# Nanobody replacements against a YokE-like PH domain

A helical isoleucine, flanked by a glutamate and a tyrosine, marks this site on a YokE-like PH domain-containing protein from Flavobacteriaceae. Every structure and binding outcome here comes from computation, not experiment.

Target: MEHIFEAFQNSFQPDEKAIFIANVKDEKNEEGDLMLTNKRMVFYPAKPKEIYDVLFINIDLIDTVTRTEKGLIVSSGDKKGTYEIEHLKEDFIQKLKGLNANIQLS

Starting nanobody: QVQLVESGGGLVQAGGSLRLSCAASGSTFSINTTGWYRQAPGKERELVAAIYTIPGFIYYADSVKGRFTISRDNAKNTVYLQMNSLKPEDTAVYYCAAALVGSNTLYWGQGTQVTVSS

Co-folded model of the target and the binder:
Amino acid sequence: MEHIFEAFQNSFQPDEKAIFIANVKDEKNEEGDLMLTNKRMVFYPAKPKEIYDVLFINIDLIDTVTRTEKGLIVSSGDKKGTYEIEHLKEDFIQKLKGLNANIQLS
Amino acid sequence: QVQLVESGGGLVQAGGSLRLSCAASGSTFSINTTGWYRQAPGKERELVAAIYTIPGFIYYADSVKGRFTISRDNAKNTVYLQMNSLKPEDTAVYYCAAALVGSNTLYWGQGTQVTVSS
Repeated sequence: MEHIFEAFQNSFQPDEKAIFIANVKDEKNEEGDLMLTNKRMVFYPAKPKEIYDVLFINIDLIDTVTRTEKGLIVSSGDKKGTYEIEHLKEDFIQKLKGLNANIQLS
Repeated sequence: QVQLVESGGGLVQAGGSLRLSCAASGSTFSINTTGWYRQAPGKERELVAAIYTIPGFIYYADSVKGRFTISRDNAKNTVYLQMNSLKPEDTAVYYCAAALVGSNTLYWGQGTQVTVSS
């Protein structure tokens, strides 16, 4: 599995830093890396089959984060990502709220 | 409302190079991602490379890493696939596809044939 940092060749914006990275499973039970930077959330699946399998959401556009039994759902309008992230769920949420205090938690 | 037109395919000897172009027209401001897929006879279509408008992220399938380069010319709304060190296994119809912001619906080109002879 390729690490998400290795997939970013000159892709970071000025002053962009990675804040959170975890290997997670999505709603299709497929593994990937979930990364949070000070600018965006990225999900990079281990073996993407479609161009839309790599998900990018700007932090400012995230509306809600919903806790689930094993993880969380991150929503931005009609876009959502569902991730199994058991032990790191609260760390992710805390870091994300630090970046955008307007996000609704449920 | 997005139209994609591929060009640049053809017949090439193994070890050779080709550059494919995918020109986009219509409501192109909403394009989030453009990628190249390929489909060989008797095989399923596979994603080969993709370039994401924001944040400039690039994906390559393992089978083409180091040999293929995807790039974009924003002024021309055109995405390129530079294919070097071509192998007979790269023979396929290559399709350009685009996804709009907020959508999993793909807009497809008509395809361009690449044939690599040994």

Numbering runs sequentially along each chain, and both have a Tyr52. The binder's three CDR loops and framework surround that isoleucine, target Ile51. Each trial modifies the incumbent, the best design so far.

## 1. F57H

Binder Phe57, in CDR2, rests against target Ala7, Phe8, Tyr44, Val54 and Phe56. Histidine here is predicted to hurt binding. No reliable pose emerges, but the polar ring may suit this largely hydrophobic patch poorly.

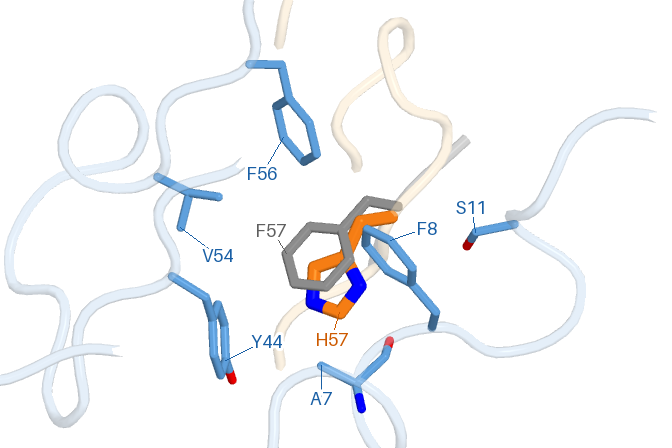
F57H overlaid on the incumbent's pose, with the old side chain gray, the new one orange and target residues, including Phe8 and Phe56, blue. These views use one predicted model apiece and draw its polar contacts as dashes; the text follows the consensus of the predictions, so the two can differ.

## 2. A50I and Y52L

In CDR2, Ala50 grazes target Ile51, while binder Tyr52 hydrogen-bonds to that residue's backbone and touches target Ile51, Val54 and Phe56. The pair's computed effect on binding is about neutral, so the incumbent stays.

The pose shifts: Ile50 reaches target Pro48 and Ile51, and Leu52 keeps only Val54. New hydrophobic packing may offset the lost hydrogen bond.

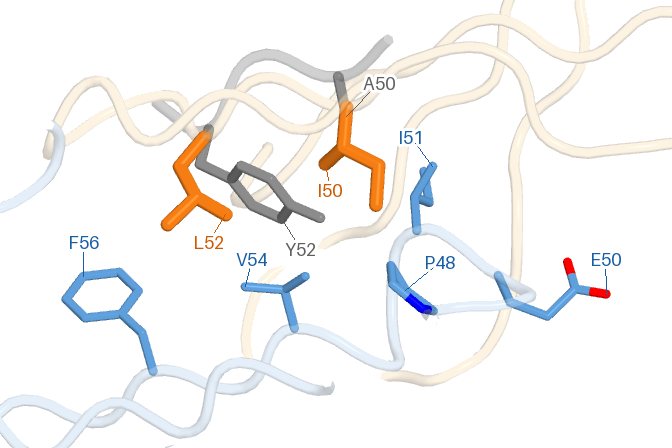
A50I and Y52L beside target Pro48, Ile51 and Val54.

## 3. T33W and F57W

Binder Thr33, in CDR1, contacts target Ile51, and binder Phe57 covers the hydrophobic patch. Given tryptophan at both, the variant is expected to fall short of the incumbent. Its placement is uncertain, and either large ring could crowd the interface.

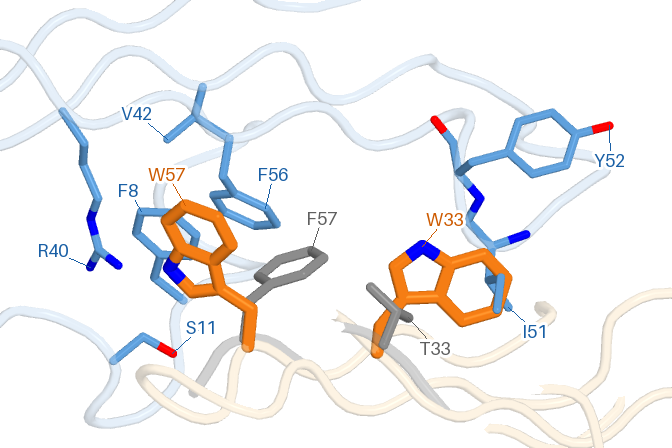
T33W and F57W overlaid on the incumbent's pose, with target Phe8, Ile51 and Phe56.

## 4. A50T and L106W

Binder Ala50 skims target Ile51, while Leu106 in CDR3 lies against target Ile51 and Tyr52. These replacements are predicted to reduce affinity relative to the incumbent. The model settles on no convincing complex; tryptophan's bulk or threonine's polarity could be responsible.

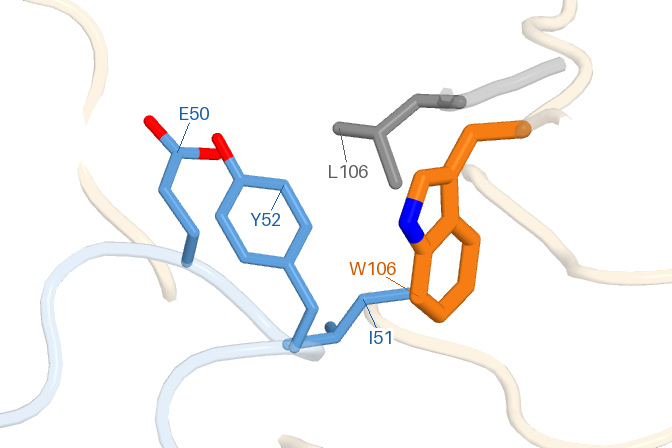
L106W overlaid on the incumbent's pose, near target Glu50, Ile51 and Tyr52.

## 5. G35D

Gly35, in the binder's CDR1, only brushes target Ile51. With aspartate, modelled binding suffers. No dependable pose results, but a carboxylate may be costly beside nonpolar Ile51 and the target's negative Glu50.

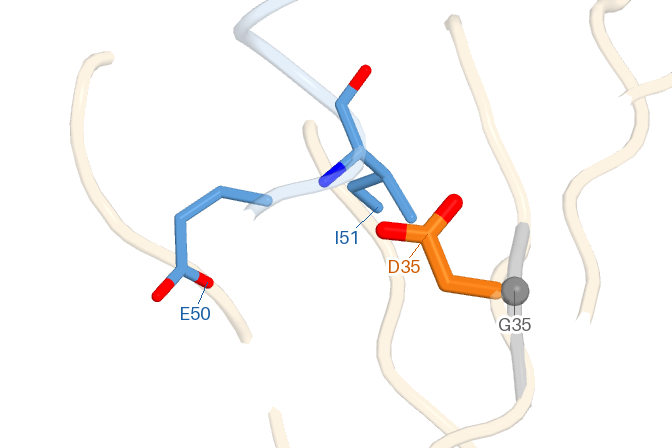
G35D overlaid on the incumbent's pose, beside target Glu50 and Ile51.

## 6. F57A and N104S

Binder Phe57 spans the hydrophobic patch, and Asn104 in CDR3 meets target Tyr52. The predicted effect is roughly neutral, and neither replacement is kept.

Ala57 retains only target Phe8, while Ser104 still touches target Tyr52. The contacts do not explain why so much packing can go. Unless serine compensates, removing the ring seems to cost less than making it polar.

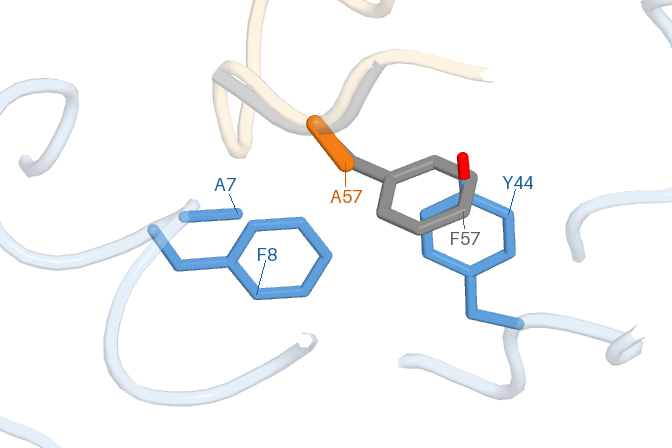
F57A with target Ala7, Phe8 and Tyr44, the old binder overlaid on the new pose.

## 7. T33F and I54V

Binder Thr33 touches target Ile51, and Ile54 in CDR2 lightly meets target Arg40 and Phe56. This variant is modelled to bind more loosely, with no trustworthy pose. An aromatic at 33 is again a suspect, though never tested alone.

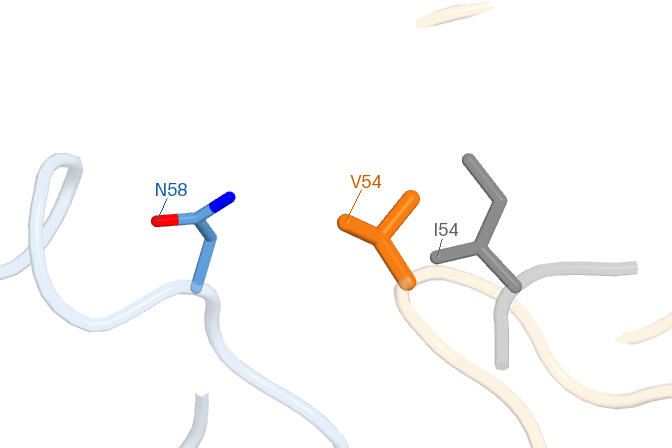
I54V with target Asn58.

## 8. Y52N and F57Y

Binder Tyr52 holds the backbone of target Ile51 and shares target Val54 and Phe56 with binder Phe57. Given both replacements, expected binding falls below the incumbent's. The geometry is unresolved, but both add polarity where the target offers mostly nonpolar side chains.

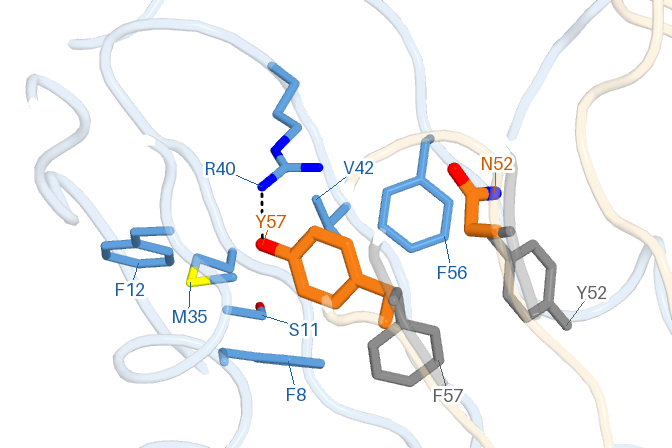
Y52N and F57Y with target Phe8, Arg40 and Phe56.

## 9. T33P and Y59V

Binder Thr33 sits against target Ile51, and Tyr59 in CDR2 against target Tyr44 and Pro48. Together the replacements are predicted to enhance affinity, and both enter the incumbent.

Pro33 touches target Ile51 and Tyr52, while Val59 keeps the tyrosine's partners. Binder Tyr52 gains a hydrogen bond to the backbone of target Val54, although it and binder Ala99 lose their packing against Ile51. Proline's compact, rigid ring may fit the helix well, but this trial cannot separate the replacements.

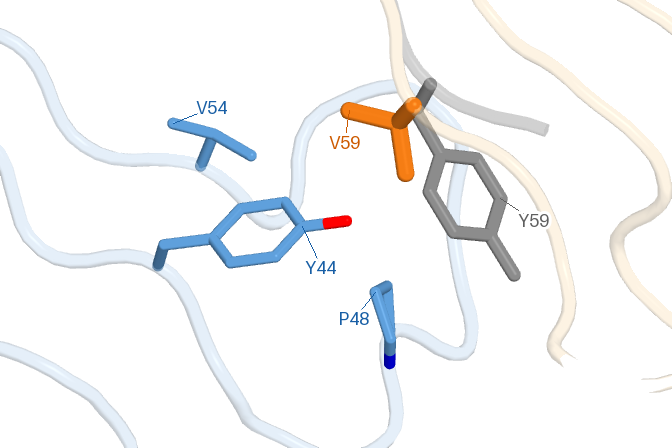
Y59V beside target Tyr44, Pro48 and Val54.

## 10. F57T and N104F

Binder Phe57 occupies the hydrophobic patch, and Asn104 contacts target Tyr52. This pair is predicted to hurt binding badly. Without a credible pose, a hydroxyl in the patch and excess bulk at 104 both remain possible causes.

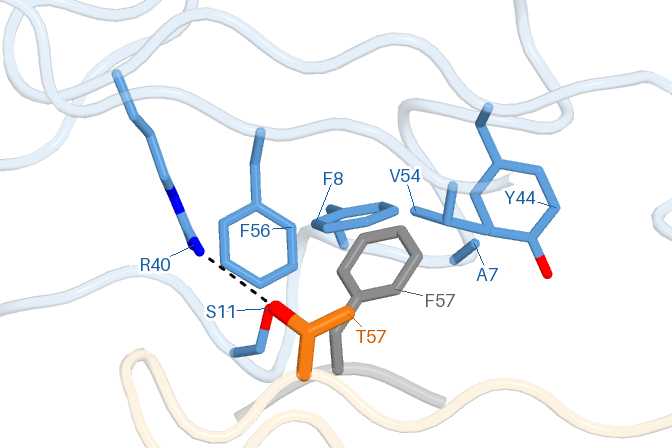
F57T with target Phe8, Tyr44, Val54 and Phe56.

## 11. Y52V and A98F

Binder Tyr52 hydrogen-bonds to the backbones of target Ile51 and Val54, while Ala98 in CDR3 just reaches Ile51. The computed effect on binding is strongly negative. No firm placement is found. Valine's side chain cannot make those bonds, and phenylalanine may not fit at 98.

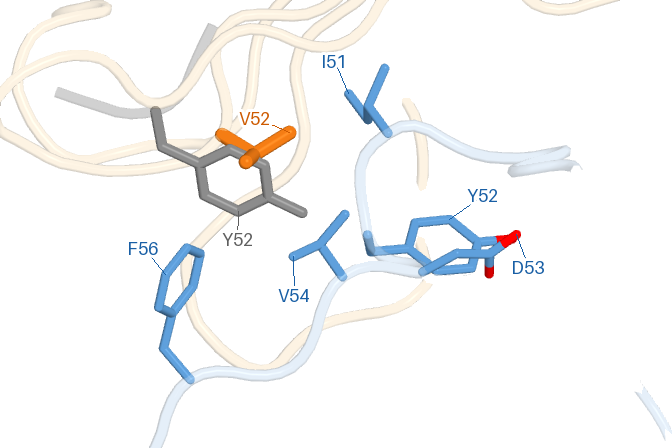
Y52V beside target Ile51, Val54 and Phe56.

## 12. P33A

Binder Pro33 nestles against target Ile51 and Tyr52. With alanine, the nanobody is predicted to bind more loosely.

Ala33 scarcely reaches Ile51, and binder Tyr52 loses its bond to target Val54. This isolates a benefit of proline over alanine, probably from direct packing and from positioning neighbouring side chains.

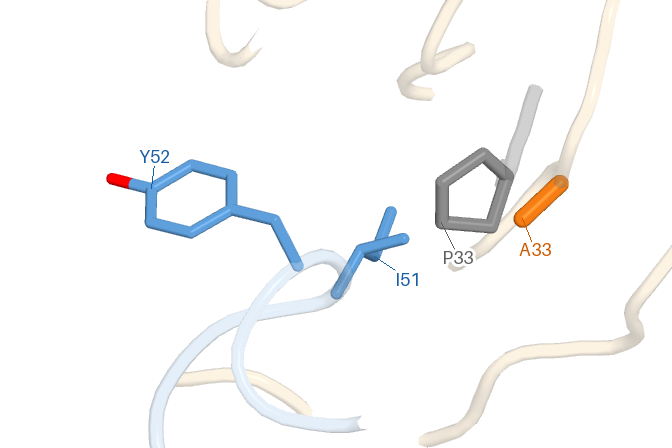
P33A beside target Ile51 and Tyr52.

## 13. A98W

Binder Ala98 makes marginal contact with target Ile51. Given tryptophan, the variant is expected to trail the incumbent in binding.

Trp98 finds no consistent partner. Binder Pro33 loses target Tyr52, and the hydrogen bond to target Val54 disappears, suggesting that the bulk disturbs nearby contacts.

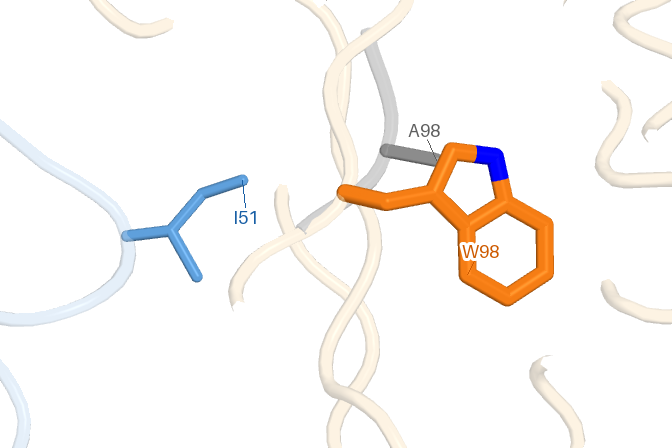
A98W with target Ile51.

## 14. L106F

Binder Leu106 leans on target Ile51 and Tyr52. Phenylalanine is predicted to reduce affinity sharply, and no reliable complex emerges. A branched aliphatic side chain may fit this helix better than a flat ring, consistent with the L106W pair.

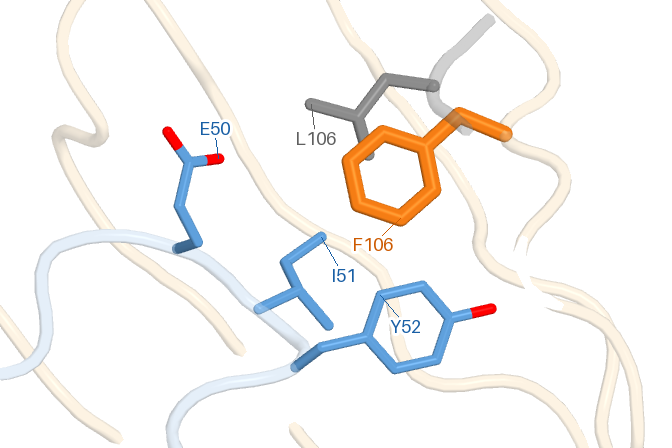
L106F with target Glu50, Ile51 and Tyr52.

## 15. P55E

Pro55, in the binder's CDR2, touches target Arg40. Glutamate helps predicted binding greatly and joins the incumbent.

The Glu55 backbone hydrogen-bonds to Arg40, and the residue contacts target Phe56. The backbone of binder Gly56 bonds to target Ser11, while binder Tyr52 gains contact with target Tyr52 and a bond to the backbone of target Asp53. Removing proline may let the loop settle. Negative charge near Arg40 could also help, though no salt bridge appears.

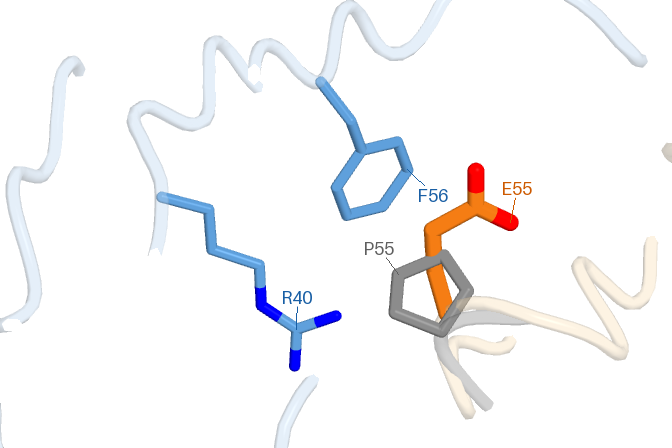
P55E beside target Arg40 and Phe56.

## 16. V59Y and N104R

Binder Val59 contacts target Tyr44 and Pro48, and binder Asn104 meets target Tyr52. The predicted effect on binding is positive, and both replacements are kept.

Both positions retain their partners. Binder Phe57 gains target Ser11 and binder Ala99 regains target Ile51, but the bond to target Asp53 and some packing on target Tyr52 vanish. Arg104 also lies near the like-charged target Lys28. These mixed changes neither explain the gain clearly nor assign it to one replacement.

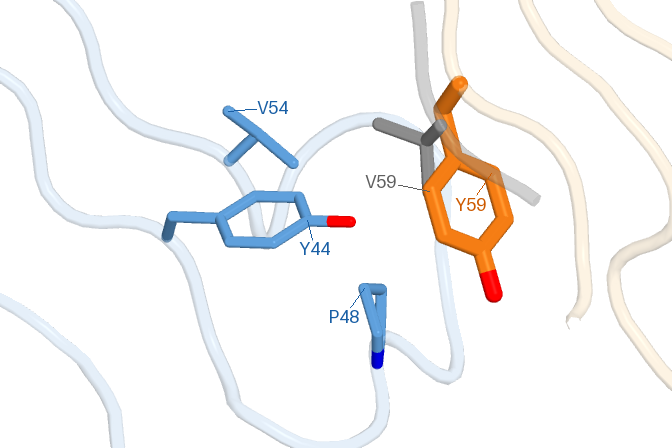
V59Y beside target Tyr44, Pro48 and Val54.

## The resulting design

The best design carries T33P, P55E and N104R, with Tyr59 restored. It is predicted to bind far better than the start, through a confidently modelled interface.

Final sequence: QVQLVESGGGLVQAGGSLRLSCAASGSTFSINPTGWYRQAPGKERELVAAIYTIEGFIYYADSVKGRFTISRDNAKNTVYLQMNSLKPEDTAVYYCAAALVGSRTLYWGQGTQVTVSS

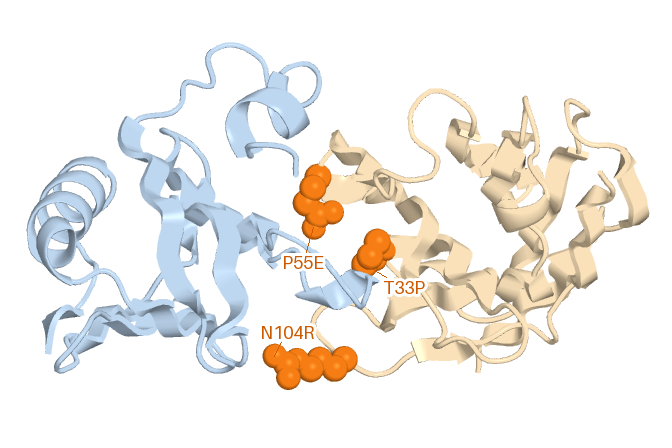
The whole complex, target pale blue and binder pale orange, with side chains changed by T33P, P55E and N104R as orange spheres.

## What this target wants

The predictions favor a compact, nonpolar enclosure for target Ile51: binder Pro33 and Leu106, with small residues at 35 and 98. Aspartate at 35 and aromatics at 33, 98 or 106 are best avoided, though the evidence against aromatics at 33 comes only from pairs. The unvaried framework also contributes: Tyr37 and Leu47 contact target Glu50 and Ile51, while binder Arg45 and Lys65 form salt bridges with target Glu50 and Glu2, respectively.

In CDR2, the models favor glutamate over proline at 55, with backbone bonds from the loop to target Arg40 and Ser11. Binder Tyr52 supplies both packing and hydrogen bonding, although leucine is tolerated alongside Ile50. Position 57 suits phenylalanine, accepts alanine alongside Ser104, and appears to disfavor polar groups. Tyr59 and Arg104 are favored as a pair, with their separate contributions unresolved.